The target was the copper chaperone PCu(A)C.

Target sequence: MMRWMMTLLAGLLTAVAADAHEAAGQHGGRTTDVGAYHVELVAKGETVDLFVTNAKQEPVSAGGFKGAAILVLGGKATRIPLAPAEGNRLSGTAPMALGERPKGAVQLTGPDGATANGKLH

Starting antibody Fv, numbered sequentially along each chain: VH: QVQLVQSGAEVKKPGASVKVSCKGSGYTFTDYHIHWVRQAPGQRLEWIGEINPENGEAKYNQKFKGRVTLTVDISASTAYMELSSLRSEDTAVYYCARESNDPFKEHVLDIWGQGTLVTVSS VL: DVVMTQSPLSLPVTPGEPASISCRSSQSLVDSTGDNLLNWYLQKPGQSPQLLIYGASNRDSGVPDRFSGSGSGTDFTLKISRVEAEDVGVYYCMQSLQEPYTFGQGTKVEIK

Computed backbone of the complex, before any changes:
Amino acid sequence: MMRWMMTLLAGLLTAVAADAHEAAGQHGGRTTDVGAYHVELVAKGETVDLFVTNAKQEPVSAGGFKGAAILVLGGKATRIPLAPAEGNRLSGTAPMALGERPKGAVQLTGPDGATANGKLH
Amino acid sequence: QVQLVQSGAEVKKPGASVKVSCKGSGYTFTDYHIHWVRQAPGQRLEWIGEINPENGEAKYNQKFKGRVTLTVDISASTAYMELSSLRSEDTAVYYCARESNDPFKEHVLDIWGQGTLVTVSS
Amino acid sequence: DVVMTQSPLSLPVTPGEPASISCRSSQSLVDSTGDNLLNWYLQKPGQSPQLLIYGASNRDSGVPDRFSGSGSGTDFTLKISRVEAEDVGVYYCMQSLQEPYTFGQGTKVEIK
């Protein structure tokens, strides 16, 4: 029984198609474009995760990437380094527990050394 | 129309205190840290400290710790710097400045007040 | 404290000619993510400081493209490709990597 149903619930990626500035991602985070990549930032507790997909929305191995989340915490921009973790995930630790949707941006350096930024909405 | 407007010039005697005000307008006051910076005649700019208006937490340059107090009045959208035990070397123009909360402008003072001259003389 | 040293301290320039200002820090200004926390401010005569360059090389909104910043680590440069009369004033570099934040001595640019 194909529910899925789960496959079509990849229609959760519809955030890319419907309204770019209010998009929601597959992991319940915020999505934005960073250079040639689509990314989703998930901020939970002190953990910051970034999931990377290509232009076809396919997961891209995090190996060879460097990233940063720049989150406004207490009215102040705070840079959080993100290092490769499992699969398409980069991860880092914030200096304090995070709110649900801190204002911020993502910086990503790809394996080719090119760096791009994307603002979170 | 984003601006910081400071109180007027002050003349003080050694040993007195001064309190300079800095009123923010045209933006949400509690969303941005306020810094204080001074410039004595012919000298470089010198950072005094900063305050988070949302919760009143302040950080100070150790050079001034014990003599400077930073406060805010959220309802008036106004920050204050009080400097006590004034000496002649405290004669300077005192600036308030807003720290940008743009994630791409880390620790950037994007809007400055007009400055307040404080003269300490006997 | 991080010591910031500018040179030259006085820079008379003929209008239309380039200007170059050096800023050196006593320790690296590179943060944990690889960014240089160095900003440039201009204080025009009788005015408050205004932001020109942030993160060593990024122009603030509305800053003319004749201004450019470069450098990394401990050595930074601000260049004005063609000085105009409105560019006169004192230029300051500022580090914001660690407290207390500190400024250079300033470089006075004036038309000769």

All structures and binding outcomes here were predicted by computer, not measured.

## Mutant 1: heavy-chain N101R/P103V

Heavy-chain N101 hydrogen-bonded to target K103, while P103, also in CDR-H3, rested against target I70, G104 and A105. The mutant was predicted to be looser than the starting antibody, which remained the working design. It could not be placed reliably. Arginine may have repelled the lysine, or valine loosened the loop.

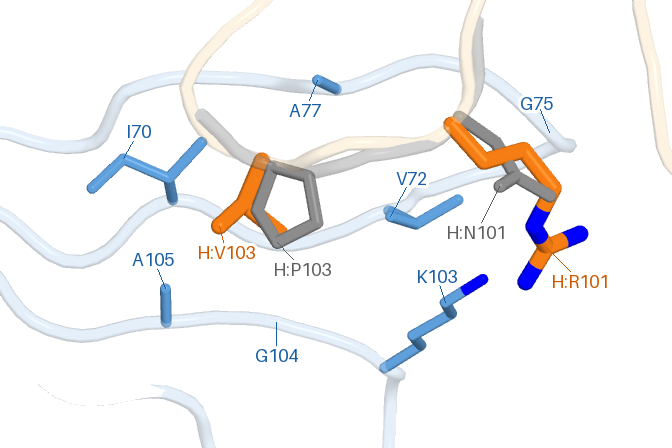
Heavy-chain N101R/P103V overlaid on the earlier pose near target I70, K103 and A105, with old side chains gray, new ones orange and target residues blue. The close-ups each come from a single predicted structure, whose polar contacts are dashed; the discussion ignores those that don't recur across predictions.

## Mutant 2: light-chain L37Y/E99Q

Neither light-chain L37 nor E99 touched the target consistently. With L37Y/E99Q, the modelled complex seemed more tightly bound, and it became the working design. Y37 grazed target R79, Q99 made no lasting contact, and heavy-chain E106 gained packing against target I70. Tyrosine's longer reach may have helped, though the substitutions were not separated.

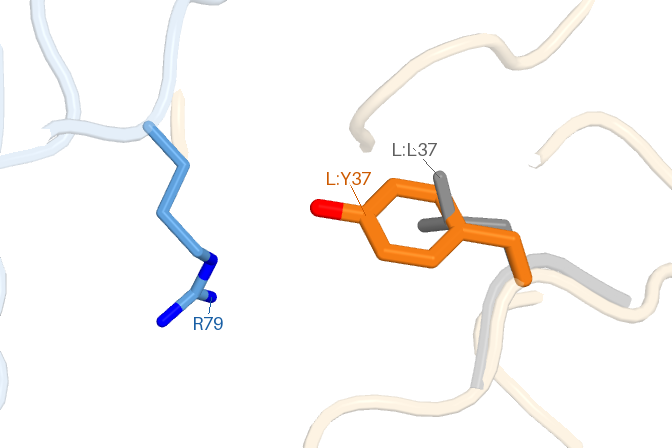
Light-chain L37Y beside target R79.

## Mutant 3: heavy-chain Y32N/S100Y

Heavy-chain Y32 brushed target G75, and S100 had no regular partner on the target. Predicted binding deteriorated sharply against the working design, and the pair was dropped. No dependable pose emerged to explain why, although a bulky residue at 100 might have distorted CDR-H3.

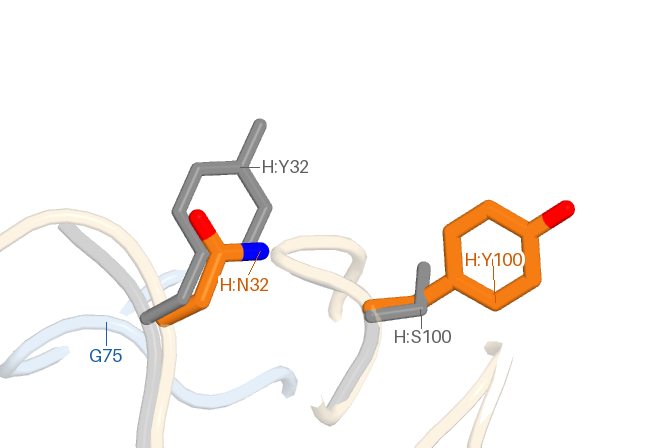
Heavy-chain Y32N/S100Y overlaid on the earlier pose near target G75.

## Mutant 4: heavy-chain H35I/E99R

Heavy-chain H35 lightly touched target K76, against which E99 packed and formed a salt bridge. H35I/E99R made the modelled binder far less sticky and was discarded. Its placement was uncertain, but a positive charge facing that lysine was a plausible cause.

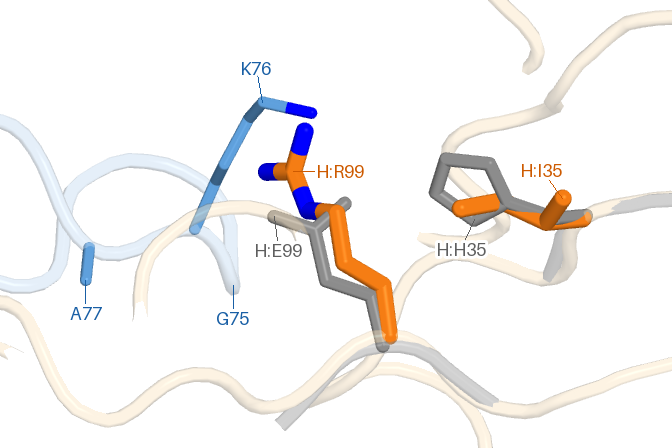
Heavy-chain H35I/E99R overlaid on the earlier pose around target K76.

## Mutant 5: heavy-chain D31G/Y32R

Heavy-chain D31 and Y32 both only skimmed target G75. The prediction was greatly impaired binding, so the working design stood. No convincing pose was found, and such faint original contacts did not explain the loss. Altered CDR-H1 shape or added positive charge may have contributed.

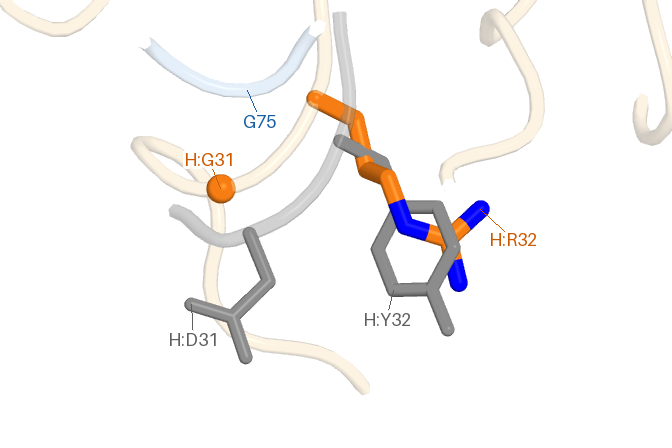
Heavy-chain D31G/Y32R near target G75.

## Mutant 6: heavy-chain E50Y/light-chain Q99Y

Heavy-chain E50 formed a salt bridge with target K76, whereas light-chain Q99 had no stable contact. The mutant was flagged as probably much looser and was set aside. It had no trustworthy pose. Losing the salt bridge was a likely cost, but crowding by either tyrosine was also possible.

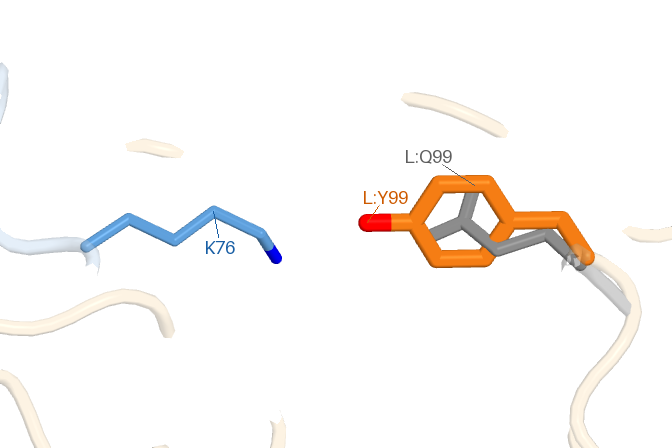
Light-chain Q99Y overlaid on the earlier pose near target K76.

## Mutant 7: heavy-chain P103N

Heavy-chain P103 sat on target I70, G104 and A105. With P103N alone, the computed complex seemed far more loosely bound, so proline stayed. The new contacts could not be established. This nonpolar patch probably favored a compact, rigid ring over a polar amide, consistent with the earlier loss involving valine.

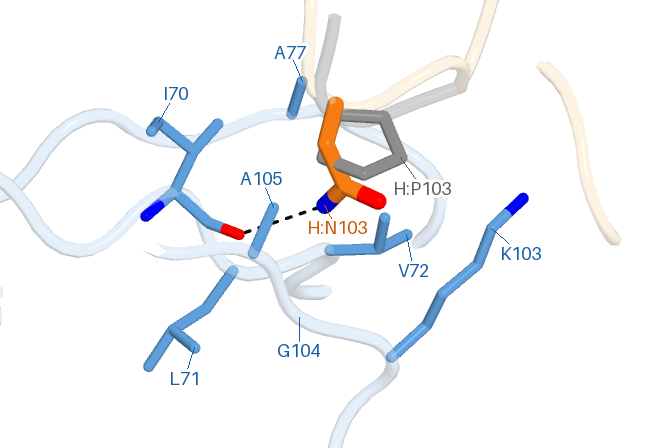
Heavy-chain P103N near target I70, G104 and A105.

## Mutant 8: light-chain S32T

Light-chain S32 just reached target P81. Predicted binding held about steady with S32T, which was not adopted. Threonine brushed target K66 and P81, and light-chain D35 gained a hydrogen bond to target Q107, apparently to little net effect.

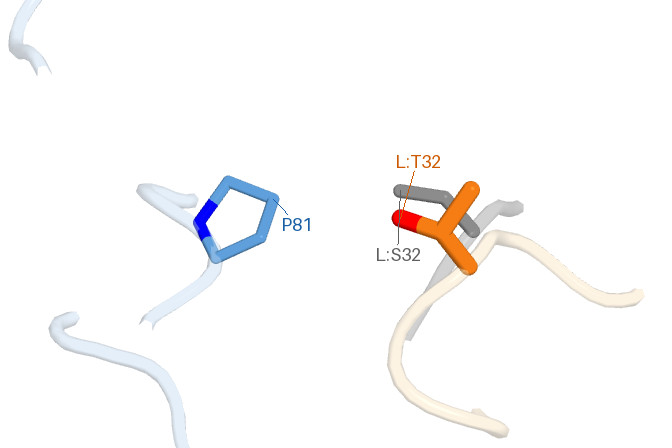
Light-chain S32T beside target P81.

## Mutant 9: heavy-chain H107F

Heavy-chain H107 made glancing contact with target K76 and A77. H107F left the binder less sticky in the prediction, and histidine was retained. Phenylalanine packed against target A105 and N117 in a different pose. The more hydrophobic ring may have drawn the antibody into a poorer overall fit.

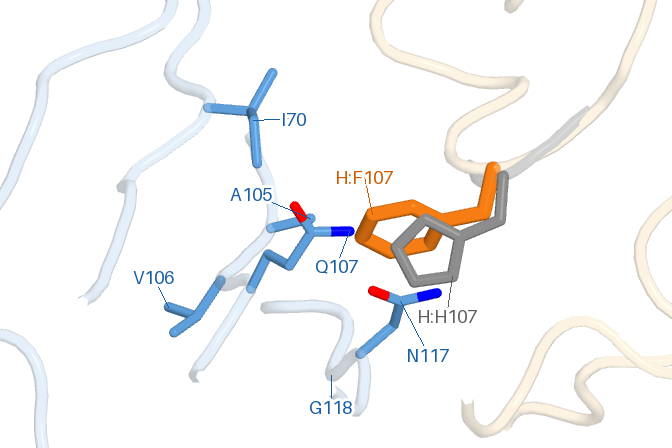
Heavy-chain H107F near target A105 and N117, with the old binder overlaid on the new pose.

## Mutant 10: light-chain S32E/D35N

Light-chain S32 grazed target P81, while D35 lay against target R79 in a salt bridge. The calculation returned greatly improved binding, making this the working design. E32 packed against P81, N35 kept its packing on R79 with a hydrogen bond replacing the salt bridge, and heavy-chain H33 packed against target G75. With other acidic residues already serving R79, a neutral amide may have sufficed, though neither substitution could be credited alone.

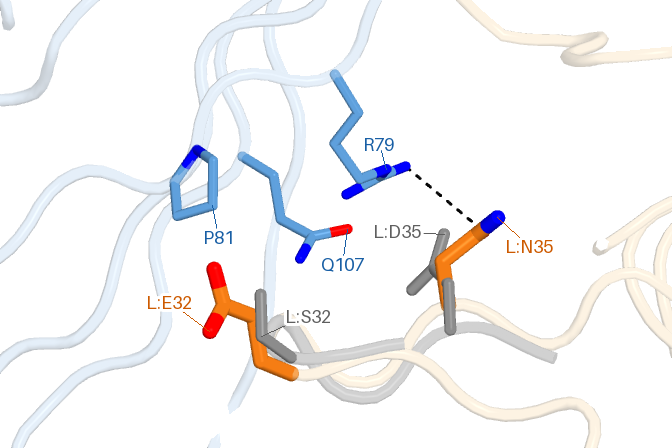
Light-chain S32E/D35N near target R79, P81 and Q107.

## Mutant 11: light-chain Y37M

Light-chain Y37 touched target R79 only lightly. Y37M was predicted to be looser and was not kept. Methionine made no persistent contact, suggesting that tyrosine's ring or hydroxyl contributed more than its slight contact implied.

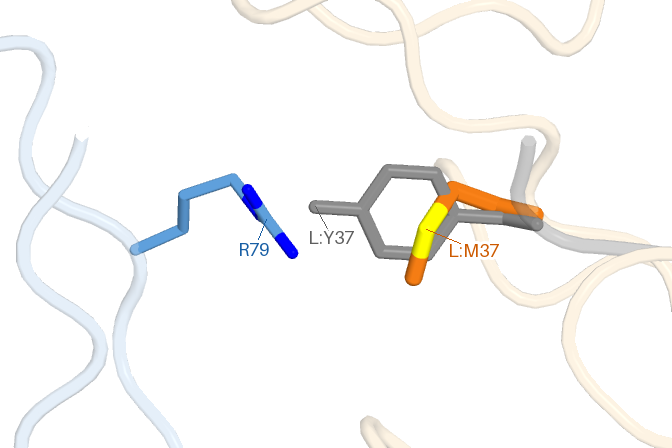
Light-chain Y37M beside target R79.

## Mutant 12: light-chain T33L

Light-chain T33 packed against target A68, R79 and P81 and hydrogen-bonded to R79. With T33L, the modelled complex seemed more tightly bound, and leucine entered the working design. It lay across target K66, G67, A68 and Q107. Light-chain N35 and Y37 gained hydrogen bonds to target Q107 and R79, respectively.

Packing was lost between heavy-chain H33 and target G75, light-chain E32 and target P81, and light-chain N35 and target R79. Leucine's nonpolar coverage of the strands, together with the rearranged hydrogen bonds, probably outweighed those losses.

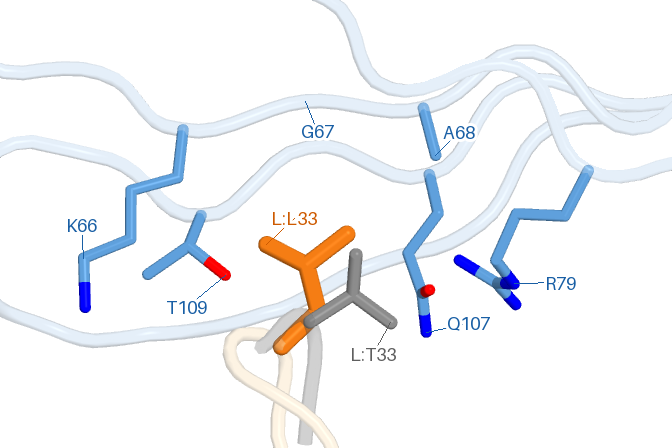
Light-chain T33L near target K66, G67, A68 and Q107, with the old binder overlaid on the new pose.

## Mutant 13: heavy-chain N101Y/light-chain D31Y

Heavy-chain N101 rested on target V72 and hydrogen-bonded to target K103, and light-chain D31 formed a salt bridge with target R79. Computed binding deteriorated greatly, and the pair was rejected. Y101 packed against target V72, G75 and K103, and Y31 against R79. Light-chain E32 gained a backbone hydrogen bond to R79 and packing on target P81, while light-chain N35 packed against R79 again. These additions apparently could not replace the lost polar pairings.

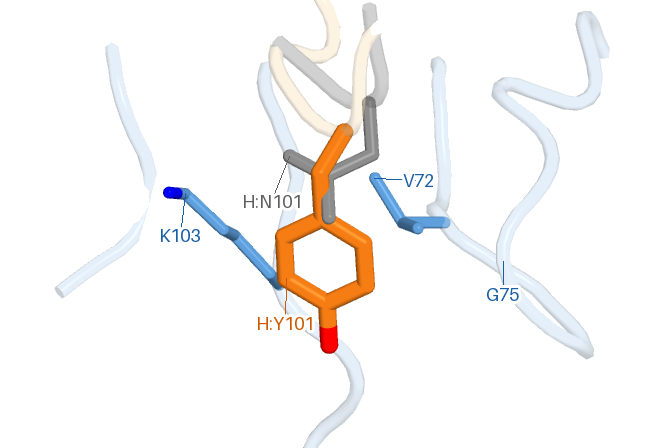
Heavy-chain N101Y near target V72, G75 and K103.

## Mutant 14: heavy-chain E99S/F104I

Heavy-chain E99 paired with target K76, and F104 covered target A105, N117 and K119. E99S/F104I rendered the modelled binder much less sticky and was abandoned. No reliable pose remained. Losing the broad aromatic surface, the salt bridge or both could have been responsible.

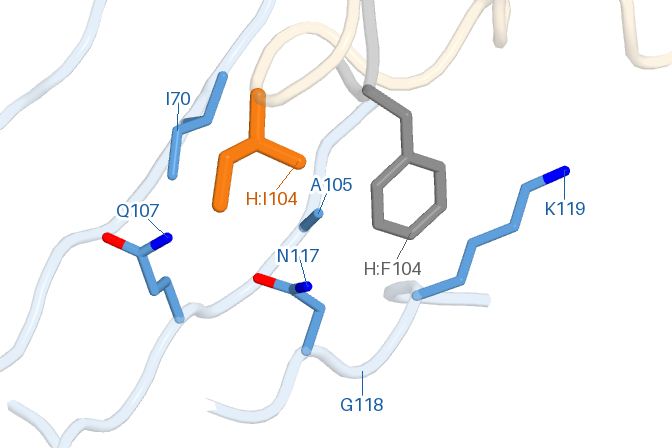
Heavy-chain F104I near target A105, N117 and K119.

## Mutant 15: heavy-chain E99M/light-chain E32Y

Heavy-chain E99 held its salt bridge to target K76, while light-chain E32 now only brushed target K66. The prediction was essentially unaltered binding, and the working design stayed. M99 had no consistent contact, and heavy-chain K59 sat near the like-charged target K76. Y32 packed against target K66 and P81 and made backbone-mediated hydrogen bonds to target K66 and G67. Gains there may have offset the missing bridge, or that bridge mattered little.

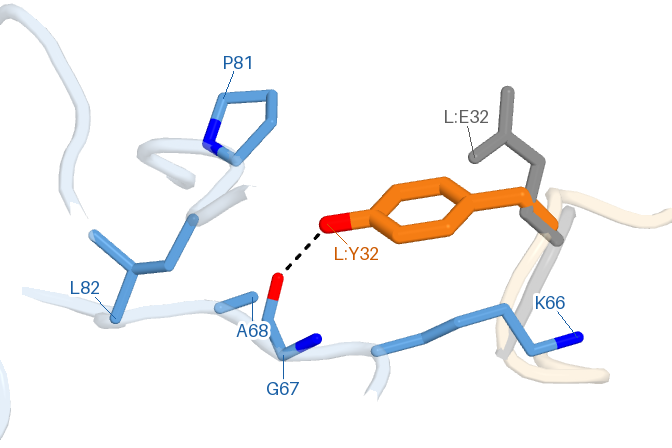
Light-chain E32Y near target K66, G67 and P81.

## Mutant 16: heavy-chain E106H/light-chain Y37F

Heavy-chain E106 packed against target I70 and R79 and formed a salt bridge with the latter, to which light-chain Y37 also hydrogen-bonded. The mutant was predicted to be far looser and was not carried forward. H106 kept only the I70 packing, and F37 lost regular contact. Removing both carboxylate and hydroxyl probably left R79 poorly accommodated.

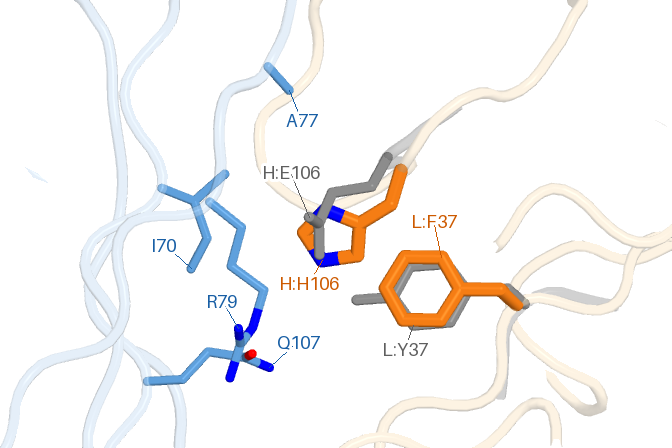
Heavy-chain E106H/light-chain Y37F near target I70 and R79.

## The final design and what the target favored

The best design was mutant 12, carrying light-chain S32E/T33L/D35N/L37Y/E99Q and an unchanged heavy chain. It was predicted to bind far better than the start, with a confidently modelled interface.

Final sequence: VH: QVQLVQSGAEVKKPGASVKVSCKGSGYTFTDYHIHWVRQAPGQRLEWIGEINPENGEAKYNQKFKGRVTLTVDISASTAYMELSSLRSEDTAVYYCARESNDPFKEHVLDIWGQGTLVTVSS VL: DVVMTQSPLSLPVTPGEPASISCRSSQSLVDELGNNYLNWYLQKPGQSPQLLIYGASNRDSGVPDRFSGSGSGTDFTLKISRVEAEDVGVYYCMQSLQQPYTFGQGTKVEIK

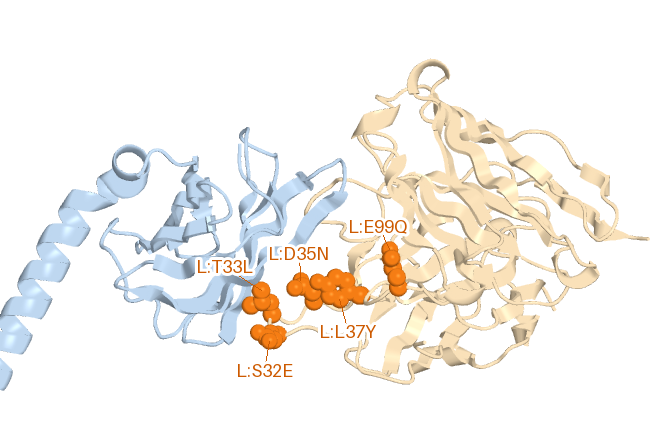
The final complex, with the target pale blue, the binder pale orange and side chains changed from the start as orange spheres.

The predictions favored acidic and hydrogen-bonding partners for the target's basic residues. Target R79 was served by heavy-chain E106 and light-chain D31 and Y37, and target K103 by heavy-chain N101. Target K76 paired with heavy-chain E50 and E99, although E99 was replaceable alongside light-chain E32Y. Nearby, heavy-chain H33 hydrogen-bonded to the backbone of target G74.

On the strand surface, the favored design placed a rigid proline at heavy-chain 103, an aromatic ring at heavy-chain 104, leucine at light-chain 33 and a neutral amide at light-chain 35, facing target Q107.

The predictions argued directly against heavy-chain P103N and H107F and light-chain Y37M. Paired substitutions suggested, less directly, avoiding arginine near the target's lysines, replacing heavy-chain Y32, and trading polar partners of target K76, R79 or K103 for aromatic bulk.